# A nanobody against a DUF6984 protein from Thalassospira alkalitolerans

The target was a DUF6984 domain-containing protein from the bacterium Thalassospira alkalitolerans, possibly just one domain of it. The site was a patch of beta strands and neighbouring loops, mixing hydrophobic and acidic side chains.

Target sequence: MRQIKESEKRIIEALSKVANISIDIITGQKVWEINPEMGSIRSKSCRKEQPVKAISTCEYTDTDGTPVVVTLLLTEDGFFGELDFWKVTDEPIIGDHPSISSLKNFIKI

Starting nanobody: QVQLVETGGGLVQPGGSLRLSCTASGFTLNFYYGTWYRQAPGKQRELVAVISVGMNYINYTDSVRGRFTISRDNTKNMVYLQMNSLKPEDTAVYYCNVYLNESWGQGTQVTVSS

A model of the two together, with the target as the first chain:
């Protein structure tokens, strides 16, 4: 368990904006790293088995040219639940978190 | 709850062809990358093919490249896998999935045997 990174907060903010919602990420928000190879995280208050619902996605390109899909998921009560990263070849993500300007193909679910 | 149903498997000779179909109920596929995975007995499930929402990104595992074609029809809520030039090593249960669905269907058995 660790504190949320600023890069993660910025991505969550971009994705919440696409869904026309405002999510309060508290100072010092703690997260579980649920997929080290991809970098997916869950809110500390959102257990690994707790249901979450995808609300928006975007993508960026990893350093090897492969798409990475990024998805914001909320708890049933509308709080931050999970930020999921999926490299579409199922291989580990090589690069660091993207800049916000490199995010593209935003979809509200 | 998303339910995915795979169809189109069967027994074929080496060099034969099959077309697999994936349909979803209670759910639209339009928002998601579509995938096909396969699992042979005693092996881990492996990604076979992936197709983006807009169909502008398509990728395959190396062992099937040039022989298999993934496609989708978003108006019919379907994803397909056309399998040509089948080999005995393609024998497996084939599963479709969409990104973020945590449940797998029953799959469809493909058996390539002389």
């Amino acid at each position: 368990m660790r504190q949320i990174k600023e890069s993660e907060k910025r991505i969550i903010e971009a994705l919440s904006k696409v869904a026309n919602i405002s999510i309060d990420i508290i100072t010092g928000q703690k997260v579980w790293e649920i997929n080290p190879e991809m970098g997916s995280i869950r809110s500390k208050s959102c257990r690994k088995e707790q249901p979450v619902k995808a609300i928006s996605t975007c993508e960026y390109t990893d350093t090897d040219g492969t798409p990475v899909v990024v998805t914001l998921l909320l708890t049933e009560d509308g709080f931050f639940g999970e930020l999921d990263f999926w490299k579409v070849t199922d291989e580990p993500i090589i690069g660091d978190h993207p800049s916000i300007s490199s995010l593209k193909n935003f979809i509200k679910i | 709850q998303v339910q995915l149903v795979e169809t189109g498997g069967g027994l074929v000779q080496p060099g034969g062809s099959l077309r697999l179909s994936c349909t979803a109920s209670g759910f639209t596929l339009n928002f998601y990358y579509g995938t096909w995975y396969r699992q042979a007995p005693g092996k881990q499930r492996e990604l076979v093919a992936v197709i983006s929402v807009g169909m502008n990104y398509i990728n395959y595992t190396d062992s099937v490249r040039g022989r298999f074609t993934i496609s989708r029809d978003n108006t019919k809520n379907m994803v397909y896998l056309q399998m040509n030039s089948l080999k005995p090593e393609d024998t497996a249960v084939y599963y479709c999935n969409v990104y973020l669905n945590e449940s797998w269907g029953q799959g469809t058995q493909v058996t390539v045997s002389s």

Residues are numbered sequentially along each chain, not by an antibody scheme. Every structure here was computed, and each outcome came from a model's rating of the interface, with nothing measured.

At the start, the binder's Tyr33 in CDR1 hydrogen-bonded to the target's Glu59 and lay against Val69, Trp86 and Val88. Tyr57 in CDR2 covered the target's Pro67 and Val88, while Tyr99 in CDR3 hydrogen-bonded to its Thr71 and Asp84. From the framework, Tyr37 reached the target's Asp90. All the mutations that follow were in the binder, and each design was made from the running best and compared with it.

## Thr28Ile, Val53Arg, Tyr99His and Glu102Asp

With Thr28Ile, Val53Arg, Tyr99His and Glu102Asp, the design ranked higher and became the running best. In CDR2, Val53 had made no lasting contact, whereas arginine formed a salt bridge with the target's Glu59 and leaned on Ile107. The smaller His99 kept the target's Asp84 and Trp86 as partners but gave up Val69 and Thr71. Positions 28 and 102 stayed clear of the target. The new charge pair was a plausible help, though all four mutations were carried forward together and none could be credited alone.

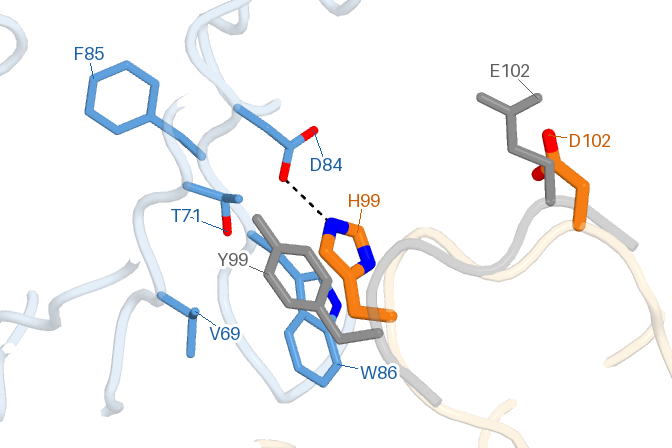
Tyr99His and Glu102Asp with the target's Thr71, Asp84 and Trp86; old side chains are gray, new ones orange and target residues blue. Only one of the repeated predictions is pictured each time, with dashes for its possible hydrogen bonds; some don't hold up in repeat predictions, and the text doesn't count them.

## Tyr33Phe and Leu100Ile

Predicted binding was reduced by Tyr33Phe and Leu100Ile. Phenylalanine kept the ring's packing but, lacking a hydroxyl, could not hydrogen-bond to the target's Glu59. In CDR3, Leu100 had rested on the target's Thr71, Leu73 and Asp84, while isoleucine, which branches closer to the backbone, found no stable partner. The binder's His99 also lost its bond to Asp84.

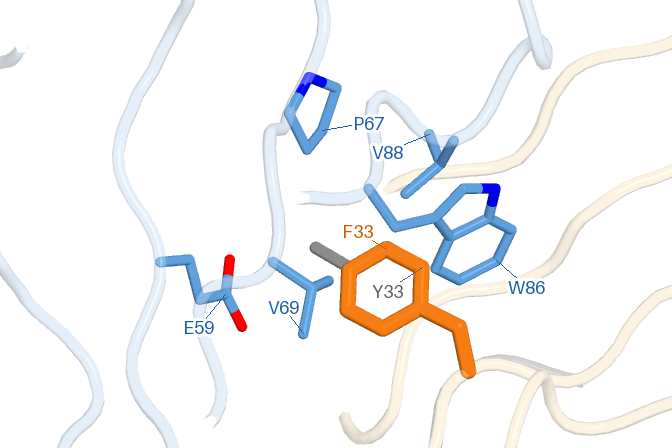
Tyr33Phe with the target's Glu59, Pro67, Val69, Trp86 and Val88.

## Phe31Tyr, Tyr32Phe, Tyr33Arg and Arg53Met

Phe31Tyr, Tyr32Phe, Tyr33Arg and Arg53Met gave a far poorer predicted binder, in a different pose. Arg33 paired with the target's Asp84, and Phe32 settled on Thr71, Leu73 and Asp84. But Tyr31 and Met53 only grazed the target, and both the hydrogen bond and the salt bridge to its Glu59 were gone. A new charge pair apparently did not make up for the old arrangement.

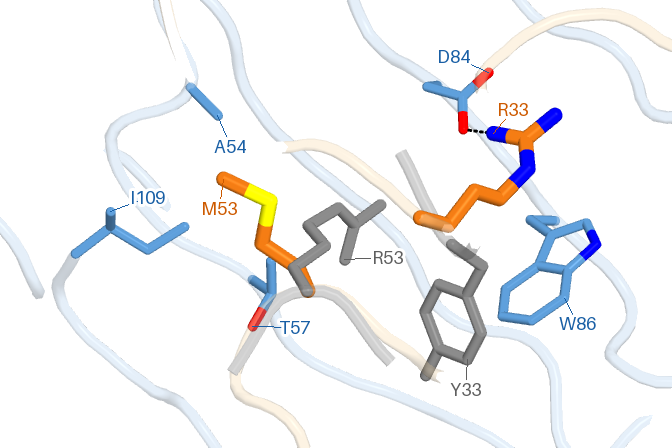
Tyr33Arg and Arg53Met with the target's Ala54, Asp84, Trp86 and Ile109, the old binder laid onto the new pose.

## Phe31Tyr and Gly34Val

After Phe31Tyr and Gly34Val in CDR1, predicted binding was essentially unchanged, and the running best stood. The more polar ring at 31 merely brushed the target's Ile107, where phenylalanine had packed, and position 34 still had no partner. The binder's Thr35 left Trp86 and its Tyr37 lost the bond to Asp90, suggesting that these contacts were dispensable here.

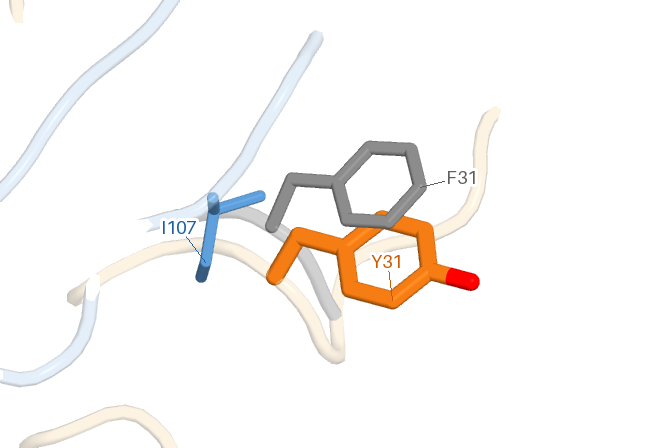
Phe31Tyr with the target's Ile107.

## Tyr33His and His99Leu

The design carrying Tyr33His and His99Leu ranked much lower, and the model could not place it reliably. Histidine offered a smaller, more polar ring for the target's hydrophobic patch around Val69, Trp86 and Val88, while leucine could not repeat His99's hydrogen bond to Asp84. Either change might have been responsible.

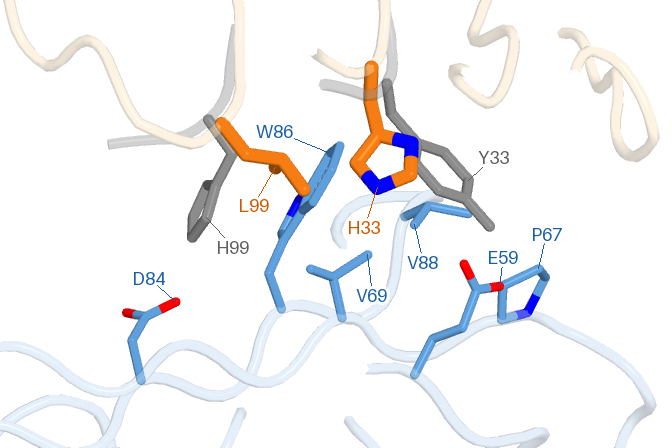
Tyr33His and His99Leu with the target's Glu59, Asp84 and Trp86, laid onto the earlier design's pose.

## Tyr32Pro and Gly54Asp

The predicted effect of Tyr32Pro and Gly54Asp was positive, and this design became the running best. Tyr32 had only skimmed the target's Ile109, whereas proline sat against Thr57. Position 54, in CDR2, made no steady contact before or after.

The pose shifted, bringing the binder's Leu100 onto the target's Ala54 and Ile109. In exchange, the binder's Phe31, Tyr33 and Val50 gave up packing on Ile107, Pro67 and Val88, respectively. Proline restricts the backbone and may have held CDR1 in a useful shape, but it was never tested apart from Asp54. Both were carried forward.

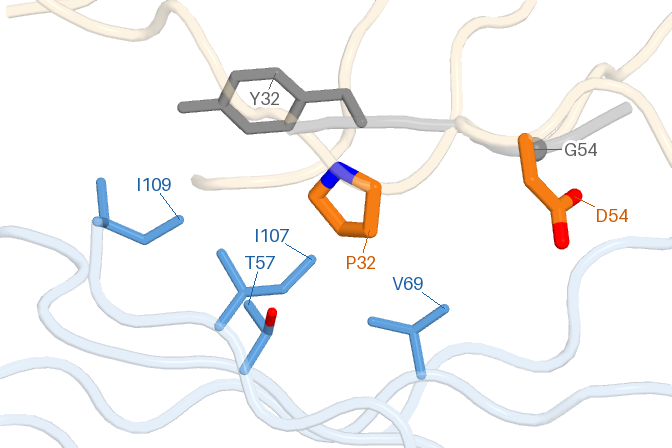
Tyr32Pro and Gly54Asp with the target's Thr57, Val69, Ile107 and Ile109.

## Tyr33Arg, Val50Ala, Tyr57Arg and His99Arg

Combining Tyr33Arg, Val50Ala, Tyr57Arg and His99Arg made a design far inferior by the score, with no dependable pose. Val50 had been marginal, but the three rings had covered the target's Pro67, Val69, Trp86 and Val88. Despite the acids nearby, flexible charged chains were probably a poor match for that hydrophobic surface.

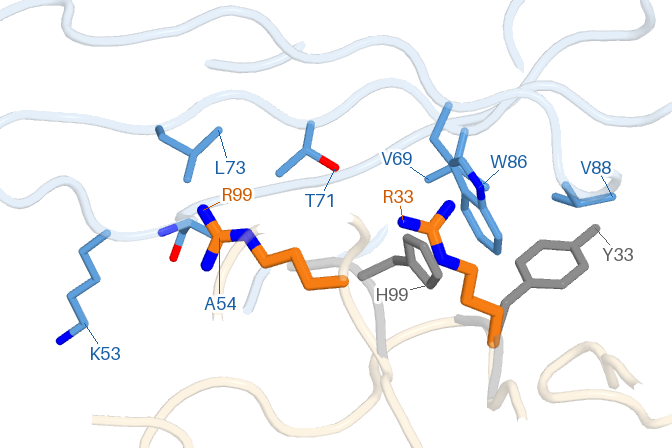
Tyr33Arg and His99Arg with the target's Val69, Trp86 and Val88, laid onto the earlier design's pose.

## Asn30Gln, Tyr57Asn, Asn59Ser and Leu100Ile

Predicted binding fell sharply with Asn30Gln, Tyr57Asn, Asn59Ser and Leu100Ile. In CDR1, Asn30 had packed against the target's Ile107 and hydrogen-bonded to the backbone of Lys108; the longer glutamine kept only a faint touch on Ile107. Asn57 hardly reached the target's Pro67 and missed Val88, Ser59 lost a slight contact with Thr89, and Ile100 held Ile109 but not Ala54. The binder's Tyr33 also stopped packing on Glu59, so the interface thinned in several places at once.

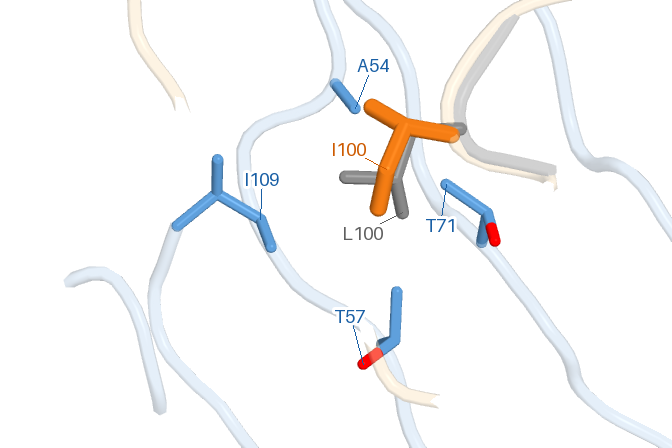
Leu100Ile with the target's Ala54, Thr57, Thr71 and Ile109.

## Tyr33Phe and Leu100Ile, with Pro32 and Asp54 present

Tyr33Phe and Leu100Ile, now made in the newer running best, again ranked lower. Phe33 picked up the target's Pro67 but lost Glu59 entirely. Ile100 let go of the target's Ala54, and the binder's Pro32 came off Thr57. Even these conservative swaps had been unfavorable in both backgrounds, although their separate costs remained unknown.

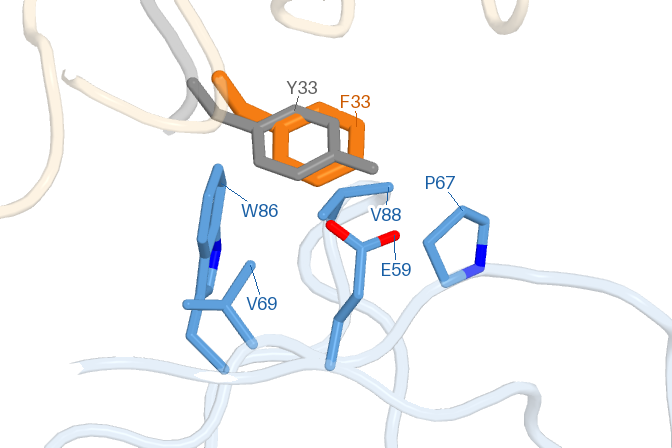
Tyr33Phe with the target's Glu59, Pro67, Val69, Trp86 and Val88.

## Asn30Ser, Tyr33Glu, Tyr57Asn and Leu100Glu

Asn30Ser, Tyr33Glu, Tyr57Asn and Leu100Glu had a strongly negative predicted effect, leaving the pose uncertain. Glutamates replaced the ring bonded to the target's Glu59 and the leucine resting on Ala54 and Ile109, while positions 30 and 57 were both shortened. Lost packing and repulsion from the site's acids were both plausible causes.

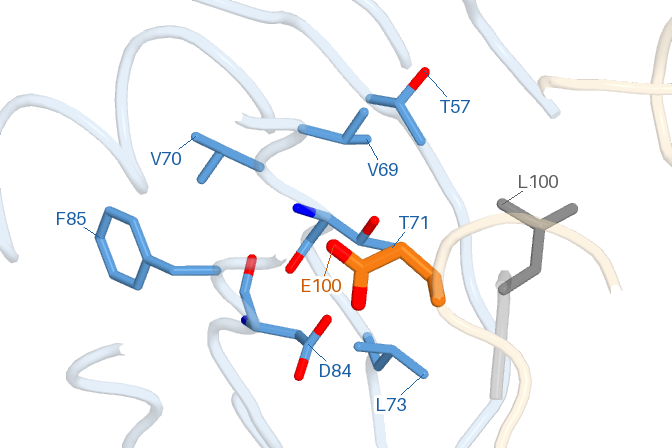
Leu100Glu with the target's Thr71, Leu73 and Asp84, laid onto the earlier design's pose.

## Thr35Asp and Leu100Met

Thr35Asp with Leu100Met ranked far lower. Asp35, in CDR1, still lay on the target's Trp86, and Met100 kept Ile109 while losing Ala54. So small a change in contacts did not explain so large a drop. One possibility was the cost of shielding a carboxylate from water against the tryptophan.

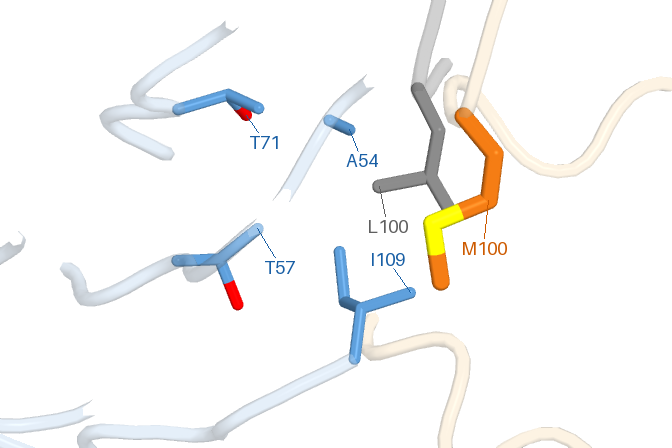
Leu100Met with the target's Ala54, Thr57, Thr71 and Ile109.

## Pro32Lys and Tyr57Arg

Pro32Lys and Tyr57Arg produced a much poorer predicted binder that had no trustworthy placement. Long, positive side chains replaced the compact proline on the target's Thr57 and the aromatic cover over Pro67 and Val88. Tyr33 was still present, so it was evidently not sufficient to hold the pose.

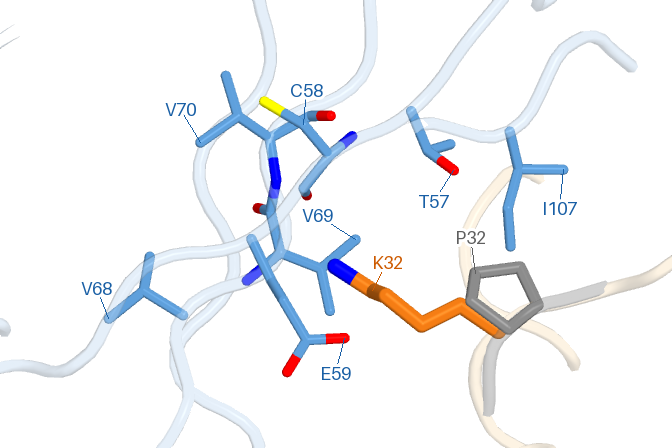
Pro32Lys with the target's Thr57, Glu59, Val69 and Ile107, laid onto the earlier design's pose.

## Tyr33Glu and Tyr57His

With Tyr33Glu and Tyr57His, predicted binding was greatly reduced, and no convincing complex emerged. In the earlier pose, Glu33 would have faced the target's Glu59, turning a hydrogen bond into a likely repulsion. Histidine kept a ring at 57, but offered less hydrophobic surface to the target's Pro67 and Val88.

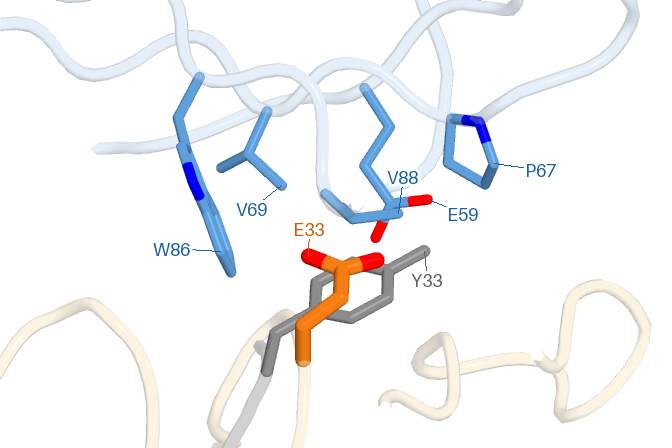
Tyr33Glu with the target's Glu59, Pro67, Val69, Trp86 and Val88.

## Gly34Met and Met55Ser

The design with Gly34Met and Met55Ser ranked about level, and was not carried forward. Neither position, in CDR1 and CDR2 respectively, engaged the target before or after. The binder's Asn30 and Phe31 gained the target's Ile109, and Tyr33 regained Pro67. Meanwhile Thr35 left Trp86 and Tyr37 left Asp90, echoing the design with Gly34Val, again at no evident net cost.

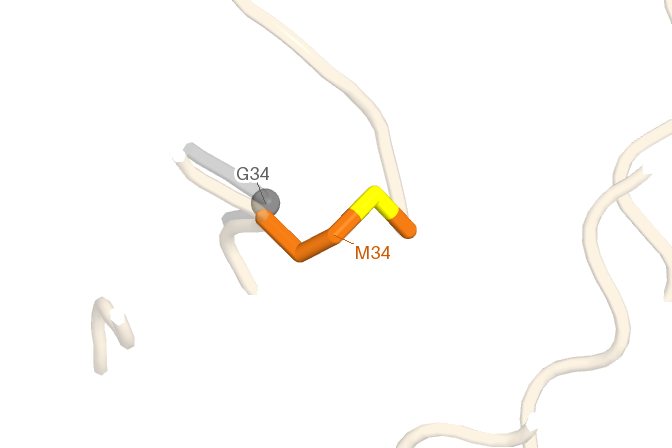
Gly34Met, with no target residue close enough to be drawn.

## Asn30Leu, Tyr33Leu, Tyr57Gln and His99Met

Asn30Leu, Tyr33Leu, Tyr57Gln and His99Met left the design markedly inferior by the score, its position unresolved. Three rings were gone from the surface around the target's Trp86 and Val88, and the leucine side chains could not hydrogen-bond to Glu59 or the Lys108 backbone. Hydrophobic character alone seemed not to replace flat shapes and polar tips.

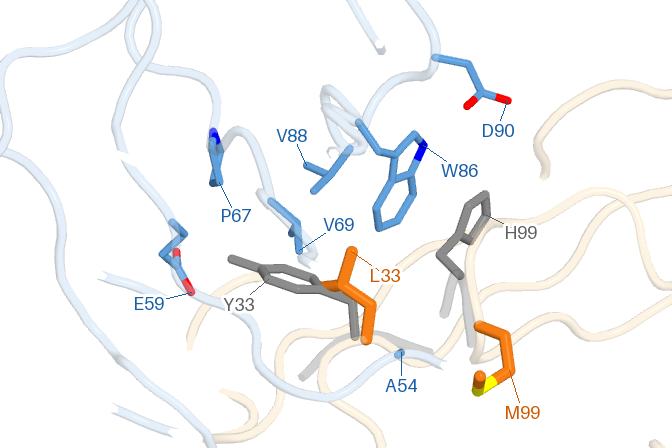
Tyr33Leu and His99Met with the target's Glu59, Val69, Trp86 and Val88, laid onto the earlier design's pose.

## Asn30Asp, Pro32His, Tyr33Leu and Leu100Met

For Asn30Asp, Pro32His, Tyr33Leu and Leu100Met, the predicted effect was heavily negative, with no reliable pose to inspect. Aspartate lacked asparagine's hydrogen-bond donor, histidine put more bulk where proline had met the target's Thr57, and leucine lacked the hydroxyl for Glu59. With the packing residue at 100 changed as well, no single cause stood out.

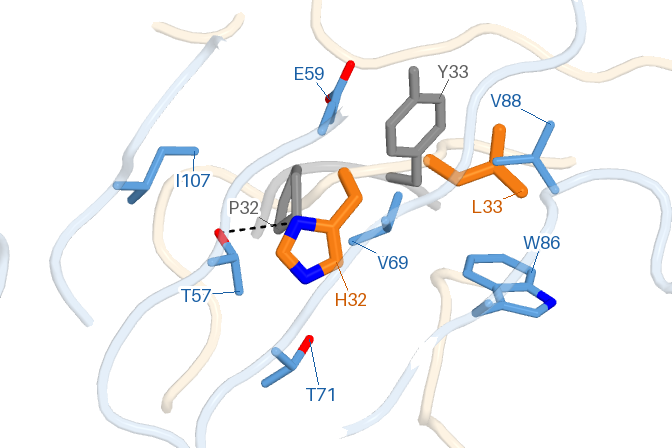
Tyr33Leu and Pro32His with the target's Thr57, Glu59, Val69 and Trp86.

## Pro32Asp, Asn59Thr, His99Ser and Leu100Met

Pro32Asp, Asn59Thr, His99Ser and Leu100Met ranked well below the running best, by a large margin and without a credible pose. Asn59 had contributed little contact, but the other three had rested on the target's Thr57, Trp86, Ala54 and Ile109. Both Tyr33 and Tyr57 remained, which suggested that they needed support from the surrounding loops.

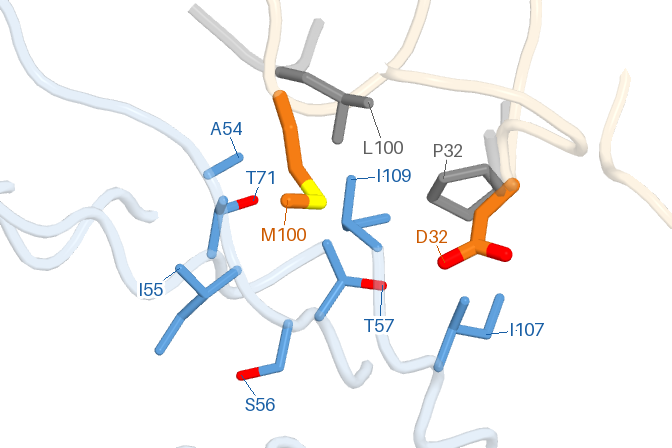
Leu100Met and Pro32Asp with the target's Ala54, Thr57 and Ile109, laid onto the earlier design's pose.

## The overall best design

The best design carried Thr28Ile, Tyr32Pro, Val53Arg, Gly54Asp, Tyr99His and Glu102Asp. It was far superior to the start by the score, and its interface was modelled with confidence.

Final nanobody: QVQLVETGGGLVQPGGSLRLSCTASGFILNFPYGTWYRQAPGKQRELVAVISRDMNYINYTDSVRGRFTISRDNTKNMVYLQMNSLKPEDTAVYYCNVHLNDSWGQGTQVTVSS

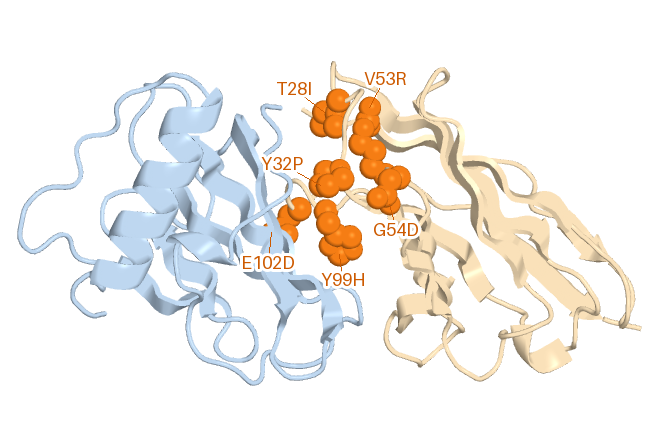
The whole final complex, with the target pale blue, the binder pale orange and the side chains that differ from the start as orange spheres.

## What this target wanted from a binder

The predictions favored flat rings over the target's hydrophobic patch. The binder's Tyr33 covered Val69, Trp86 and Val88 while hydrogen-bonding to Glu59, Tyr57 covered Pro67 and Val88, and His99 lay on Trp86. Around them, the favored residues were a compact Pro32 against the target's Thr57, Leu100 against Ala54 and Ile109, and Asn30 reaching Ile107 and the Lys108 backbone. Every design that replaced one of these in the running best ranked lower, though always with more than one mutation.

The predictions were more tolerant at binder positions 31, 34 and 55, and of losing Tyr37's bond to the target's Asp90. Arg53's salt bridge and His99's hydrogen bond were absent from the final interface, so neither appeared essential. What the predictions argued against was trading the rings for charged or aliphatic chains, placing acids by the target's Glu59 or Trp86, and assuming that a similar side chain would fit equally well.